Design review of a minibinder against a bacterial polymerase nucleotidyl transferase domain-containing protein

Target sequence: MSNSVDQVIAKIAFAFNRIFNDFKGIYLFGVHTDGKLHEDEDIELAAIFDIEDKSKREQIWPIIGKIETEMDVCIDLYPYTEESFKKDEEIYNEVMEEGIFYNNKGQRAAAPGNQGLK

Starting binder, 94 residues: MSRKKAILAELARVFGGDKEAAFLFLRIVENGLKGRPRLVAPLAKKYSREQYEKLYEVIVKYYSREELEIVARRAEKEPELRLFGEVVRERLAR

Computed backbone of the complex, before any changes:
Amino acid sequence: MSNSVDQVIAKIAFAFNRIFNDFKGIYLFGVHTDGKLHEDEDIELAAIFDIEDKSKREQIWPIIGKIETEMDVCIDLYPYTEESFKKDEEIYNEVMEEGIFYNNKGQRAAAPGNQGLK
Amino acid sequence: MSRKKAILAELARVFGGDKEAAFLFLRIVENGLKGRPRLVAPLAKKYSREQYEKLYEVIVKYYSREELEIVARRAEKEPELRLFGEVVRERLAR
């Protein structure tokens, strides 16, 4: 049984995968990596695409807003390419230390890293 | 009962039950405090000065002057949020 945080991420991944053919997956980081919903904290997500620009951001945020209202959660989602993700060193380092990867189908995977993730 | 839920409920009420606007406005303030105000711009409609003044009347109840000064300064640096930043700065000066 997935937890409520997993359910939120799966809903986002389903929506993104249906709409964006370049969506690669989502990293969960921050306080919600413990698997519990922390109601006064944002669910912090890094979403990875091949293309990330203003047009992509304009399409993403209505999707996130709708999910926030439907599930009564606050979501702080950071859209990136792989290149721009690595360049945002503060976020990138935090994700690499403690983050959890969900593929483009919303399936949870091993912690992010450079090897062995299947 | 949580602080964020209280803010969201009041924002939704002030903006005619528009929960999506409430989440956007909370995001604008919170990301301004985190130093990431540019990330809210894709969610933003172009809101009027009057709407940003209504937003101020809510957030002044929940955030300190020091927090709102940070939010205003950072918002003024983002083209999509400049008017919001101006409103907050002007109201704090009163």

The site is largely acidic. Binder K4 and K5, on the first helix, pair with target E39, D42 and D72. On the second helix, binder F23 rests against target E68, T69 and C74, while binder R27 and K34 between them reach target D42, E68 and D76. The following loop and third helix cover the target's aromatic Y78 and W61.

All structures, and every judgment of whether a change strengthens, weakens or maintains binding, are computed rather than measured. Each mutant is built on the current lead, initially the starting binder, and compared with it. Residues belong to the binder unless marked as the target's.

F23Y+N31D+L43I+E80K is predicted to bind much more weakly, and no reliable pose emerges. E80 had paired with target K54, and N31 lay beside target D76, so both replacements could bring like charges together. The four effects cannot be separated here.

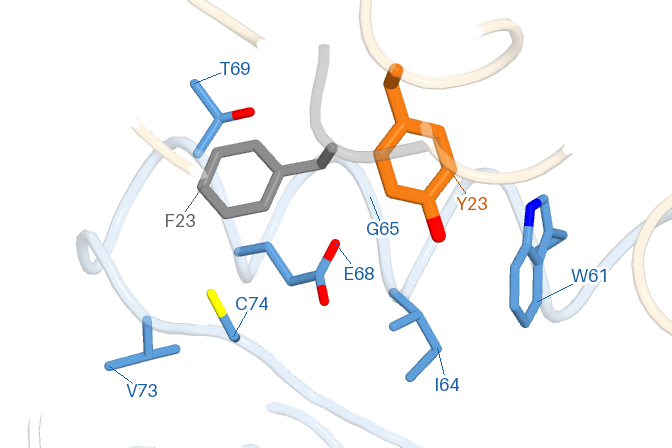
F23Y near target E68, T69 and C74, with the old side chain gray, the new one orange and target residues blue. Here and below, any dashes link polar atoms that lie close in one sampled model; the discussion ignores those that don't recur across predictions.

P42V is predicted to bind more tightly and becomes the current lead. Proline only grazed target E58, whereas valine sits against target K54, R57 and E58. It probably gains from covering the hydrocarbon stems of these charged side chains, and removing proline may also steady the third helix.

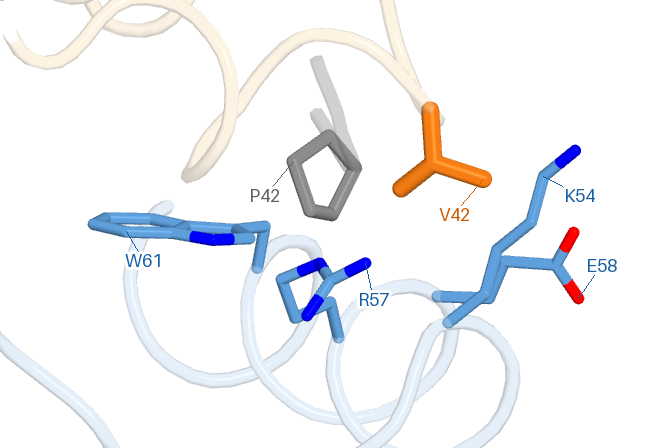
P42V beside target K54, R57, E58 and W61.

With F23Y alone, predicted binding is much weaker. The ring keeps its three neighbors and adds a hydrogen bond to target D72, but K4 loses its backbone hydrogen bond to target D40, and R27 its packing against target D76. Accommodating the hydroxyl may shift the surrounding interface.

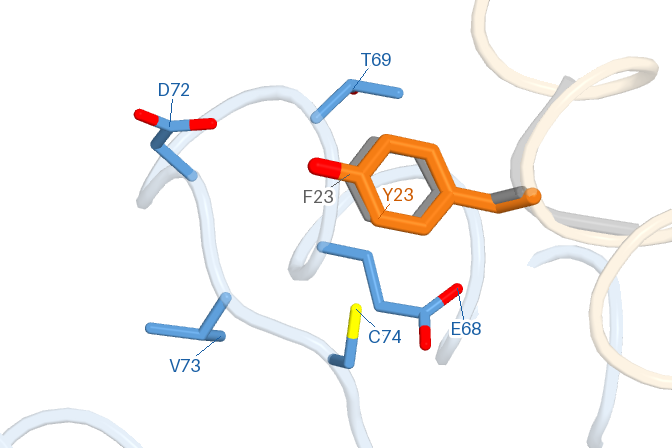
F23Y with target E68, T69, D72 and C74.

S2N+E20Q+L26I+V42Q is expected to bind far more weakly and cannot be placed with confidence. S2 and L26 had scarcely met the target, and E20 lay against target G65. Losing the useful valine is a plausible cause, though it is not isolated.

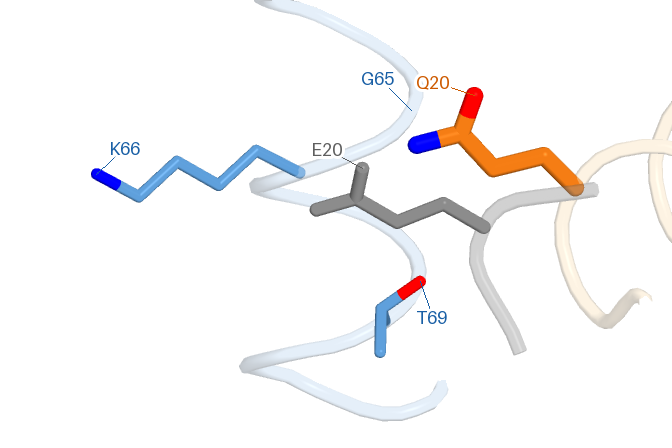
E20Q near target G65, K66 and T69.

For K4E+R38W+L43V+E80R, modelled binding drops sharply, and the pose is uncertain. K4 had formed a salt bridge with target D42, and E80 with target K54, so reversing both charges probably turns attraction into repulsion. Valine also offers less reach toward target W61 and P62.

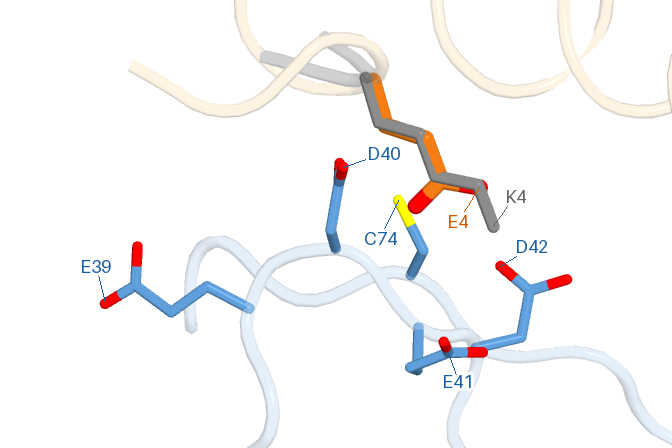
K4E laid onto the current lead's pose, near target D40, D42 and C74.

R3L+R38Q+V42P is predicted to bind much more weakly. Q38 removes a positive charge beside target R57 and makes a backbone hydrogen bond to it. However, proline gives up valine's packing on that residue, position 3 loses its backbone bond to target D40, and R27 loses its salt bridge to target E68. These losses appear to outweigh the gain.

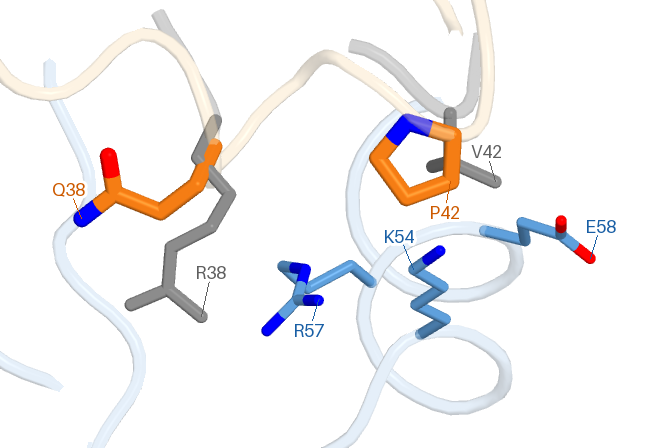
V42P and R38Q with target K54, R57 and E58.

F23R greatly weakens predicted binding. Arginine forms a salt bridge with target E68 and hydrogen bonds to the backbone of target E68 and V73, but gives up the ring's contact with target T69 and C74. K19 and R27 lose contacts too. Even on an acidic surface, this spot seems to prefer a nonpolar ring.

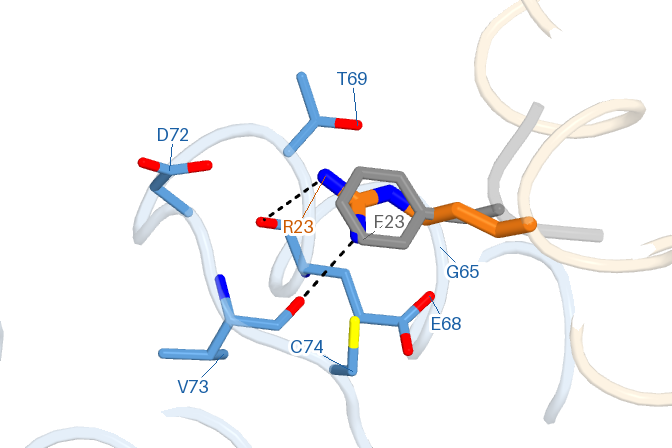
F23R among target E68, T69, V73 and C74.

R3M+K5V+R36Q is computed to bind far more weakly, with no dependable pose. It removes three positive charges, including those that paired K5 with target E39 and D72 and R36 with target D88. Poorer charge complementarity is the likely explanation.

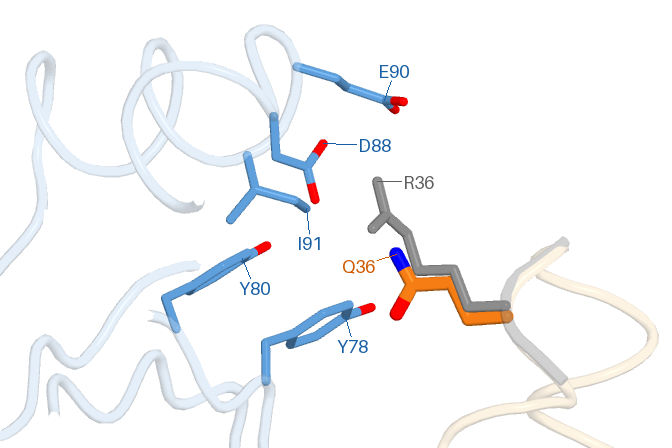
R36Q laid onto the current lead's pose, near target Y78, D88 and I91.

N31Q also gives much weaker predicted binding. The longer amide turns a marginal contact with target D76 into a hydrogen bond, but K4, K5 and R27 lose interactions with target D40, E39 and D42, respectively. As with F23Y, one new bond seems to come at the expense of established contacts.

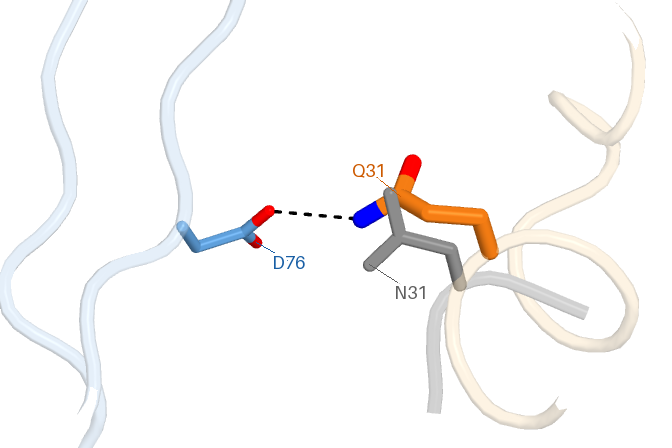
N31Q beside target D76.

K5R+R38E+K77R is predicted to bind more tightly, and all three substitutions are carried forward. R5 gives up the salt bridge to target E39 but keeps the one to target D72, adding packing and a hydrogen bond to that residue's backbone. E38 replaces a positive charge near target R57 and bonds to it through the binder backbone. R77 makes no stable contact. Either interface change could account for the gain, which comes despite some lost contacts at K4 and R27.

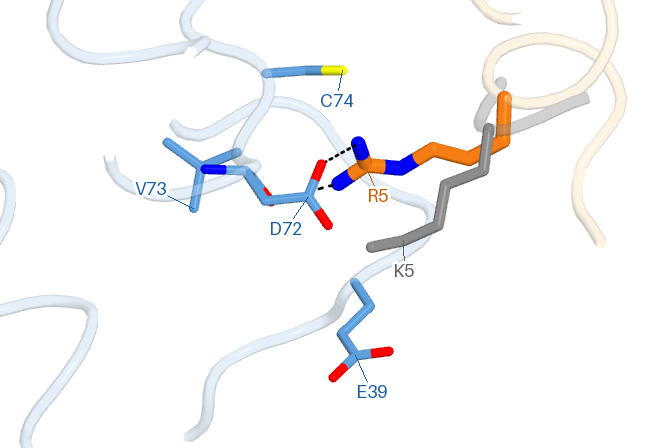
K5R with target E39, D72, V73 and C74.

With L39F, the binder is expected to bind much more weakly. The backbone hydrogen bond to target W61 remains, and the ring adds packing against target Y78 and P79. The contacts do not explain the decline.

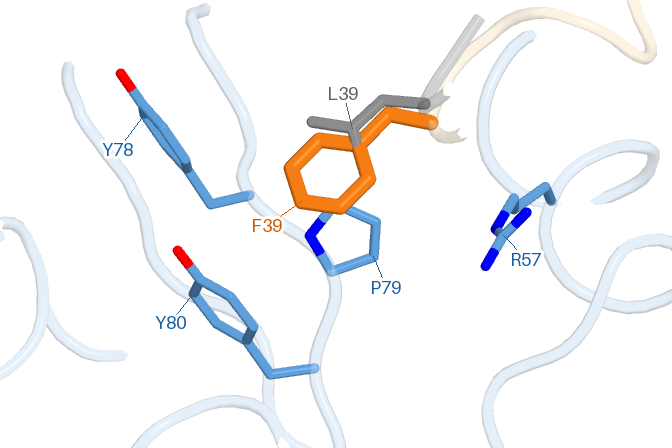
L39F near target R57, Y78, P79 and Y80.

L43F lowers predicted affinity steeply. The larger side chain reaches target P62 as well as target W61, but K4, R5 and R36 lose their packing against target C74, D72 and Y78, respectively. Extra bulk on the third helix may alter how the binder sits.

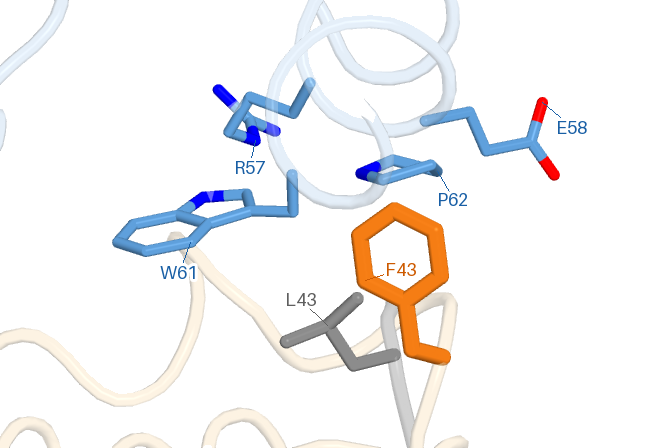
L43F against target W61 and P62.

A6R+Y52F+E76R+A93S is predicted to bind more tightly and becomes the current lead. None of these positions holds a steady target contact before or after. Elsewhere, E20 settles against target G65, and E30 approaches the like-charged target D42. The higher net positive charge may suit the acidic target, but direct contacts offer no clear explanation.

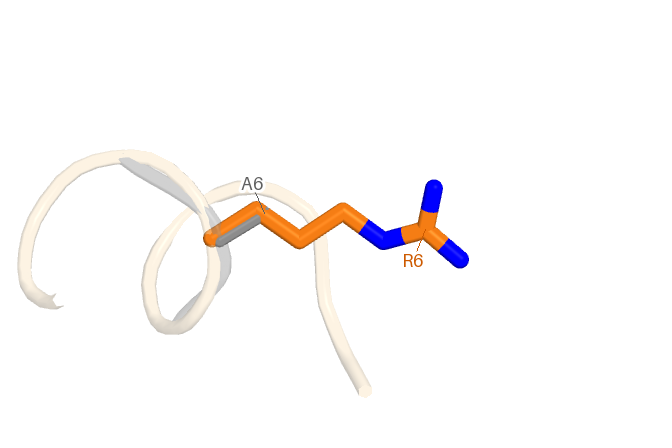
A6R, with no target residue close enough to draw.

F25A+G32A+Y56F tightens predicted binding and is kept. These positions also lack steady target contacts, so the interface does not explain the gain. Alanine favors a helix more than glycine does, and the binder's internal packing may change, but no single substitution can be credited.

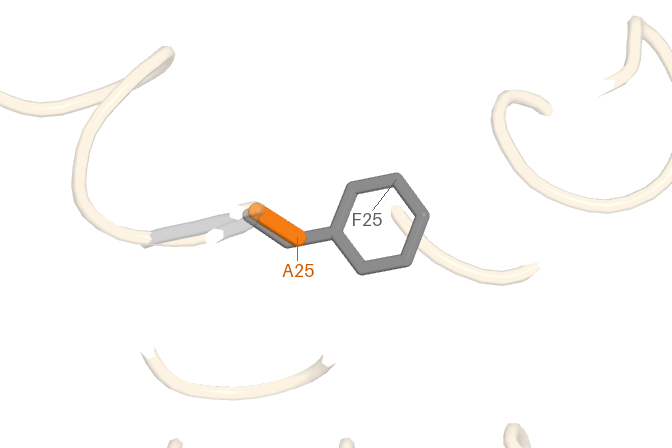
F25A, with no target residue within drawing range.

R5M+E20T+L43F is modelled as binding much more weakly. Methionine loses the salt bridge to target D72 and the hydrogen bonds to the backbone of target E39 and D72. Threonine only brushes target G65, where glutamate had packed. F43 spreads across target E58, W61 and P62, but this substitution was already unfavorable alone.

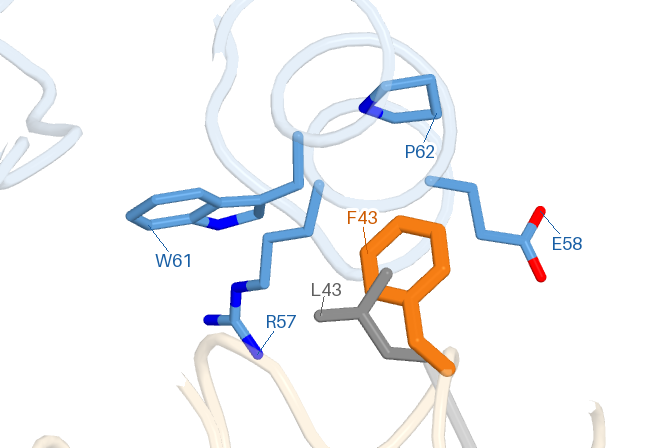
L43F with target R57, E58, W61 and P62.

For F23H+L24Y+R27K+V42Y, the prediction is far weaker binding. Lysine preserves the contacts of R27. Histidine hydrogen bonds to target E68 but leaves target T69 and C74, Y24 moves from target W61 to target G65, and Y42 engages target E58 while abandoning target K54 and R57. Lost packing at several positions probably contributes.

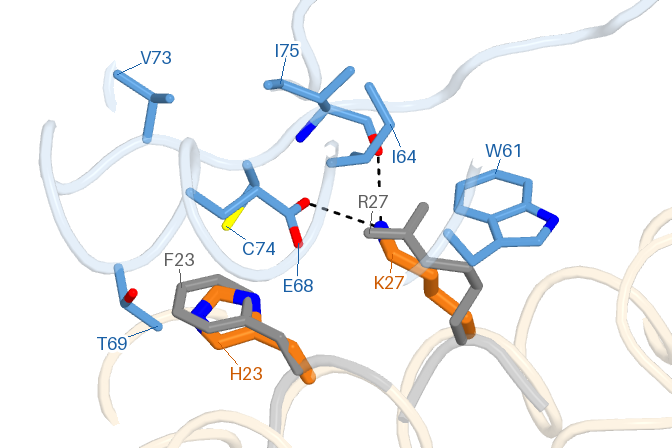
R27K and F23H near target W61, E68, T69, C74 and I75.

R5V+K34L+R36F is predicted to bind much more weakly and has no trustworthy pose. The original residues formed salt bridges with target D72, D76 and D88, respectively, and K34 also hydrogen bonded to target Y78. Hydrophobic side chains can supply none of these bonds, which probably explains the loss.

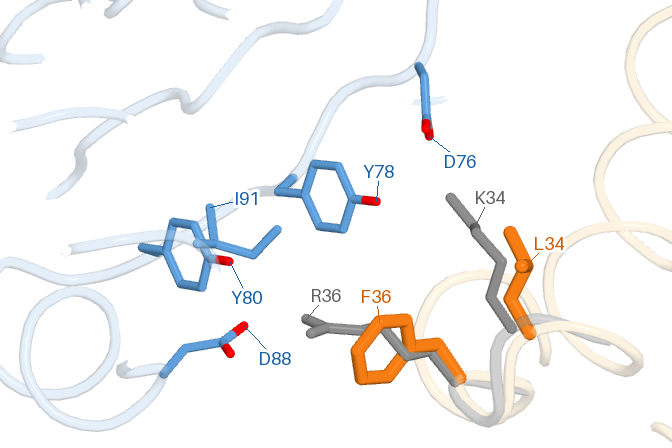
R36F and K34L laid onto the current lead's pose, near target D76, Y78 and D88.

The best design carries K5R+A6R+F25A+G32A+R38E+P42V+Y52F+Y56F+E76R+K77R+A93S. It is predicted to bind far more tightly than the starting binder, and its interface is modelled with confidence.

Final sequence: MSRKRRILAELARVFGGDKEAAFLALRIVENALKGRPELVAVLAKKYSREQFEKLFEVIVKYYSREELEIVARRARREPELRLFGEVVRERLSR

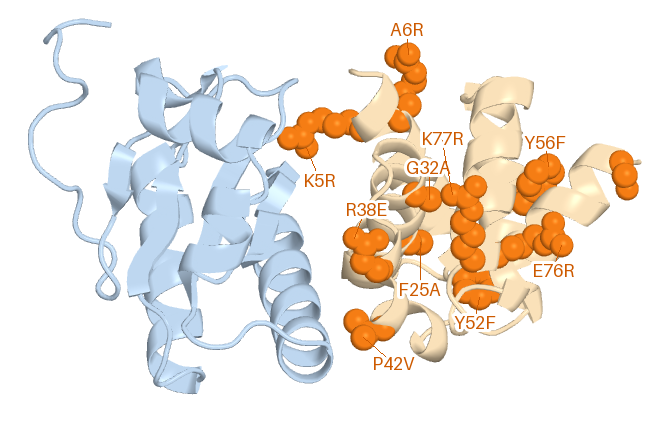
The final complex, with the target pale blue, the binder pale orange and side chains that differ from the start as orange spheres.

The predictions favor a binder that meets the target's acidic residues with long, positive side chains. K4, R5, R27, K34 and R36 pair with target D42, D72, E68, D76 and D88, respectively, and R5 and R27 also bond to the target backbone. Near target K54 and R57 the preference appears to reverse, and the best design places its own E80 and E38 there. The evidence for these charges comes from contacts and combined substitutions, so their individual worth is uncertain.

Among the charged pairs, the predictions favor nonpolar side chains of particular sizes: phenylalanine at 23 against target E68, T69 and C74, valine at 42 against target K54, R57 and E58, and leucines at 39 and 43 near target W61. They disfavor tyrosine or arginine at 23, phenylalanine at 39 or 43, glutamine at 31, and combinations that strip away several salt bridges. Positions away from the interface are worth exploring, while an added hydrogen bond or a larger contact patch should always be weighed against what the rest of the interface loses.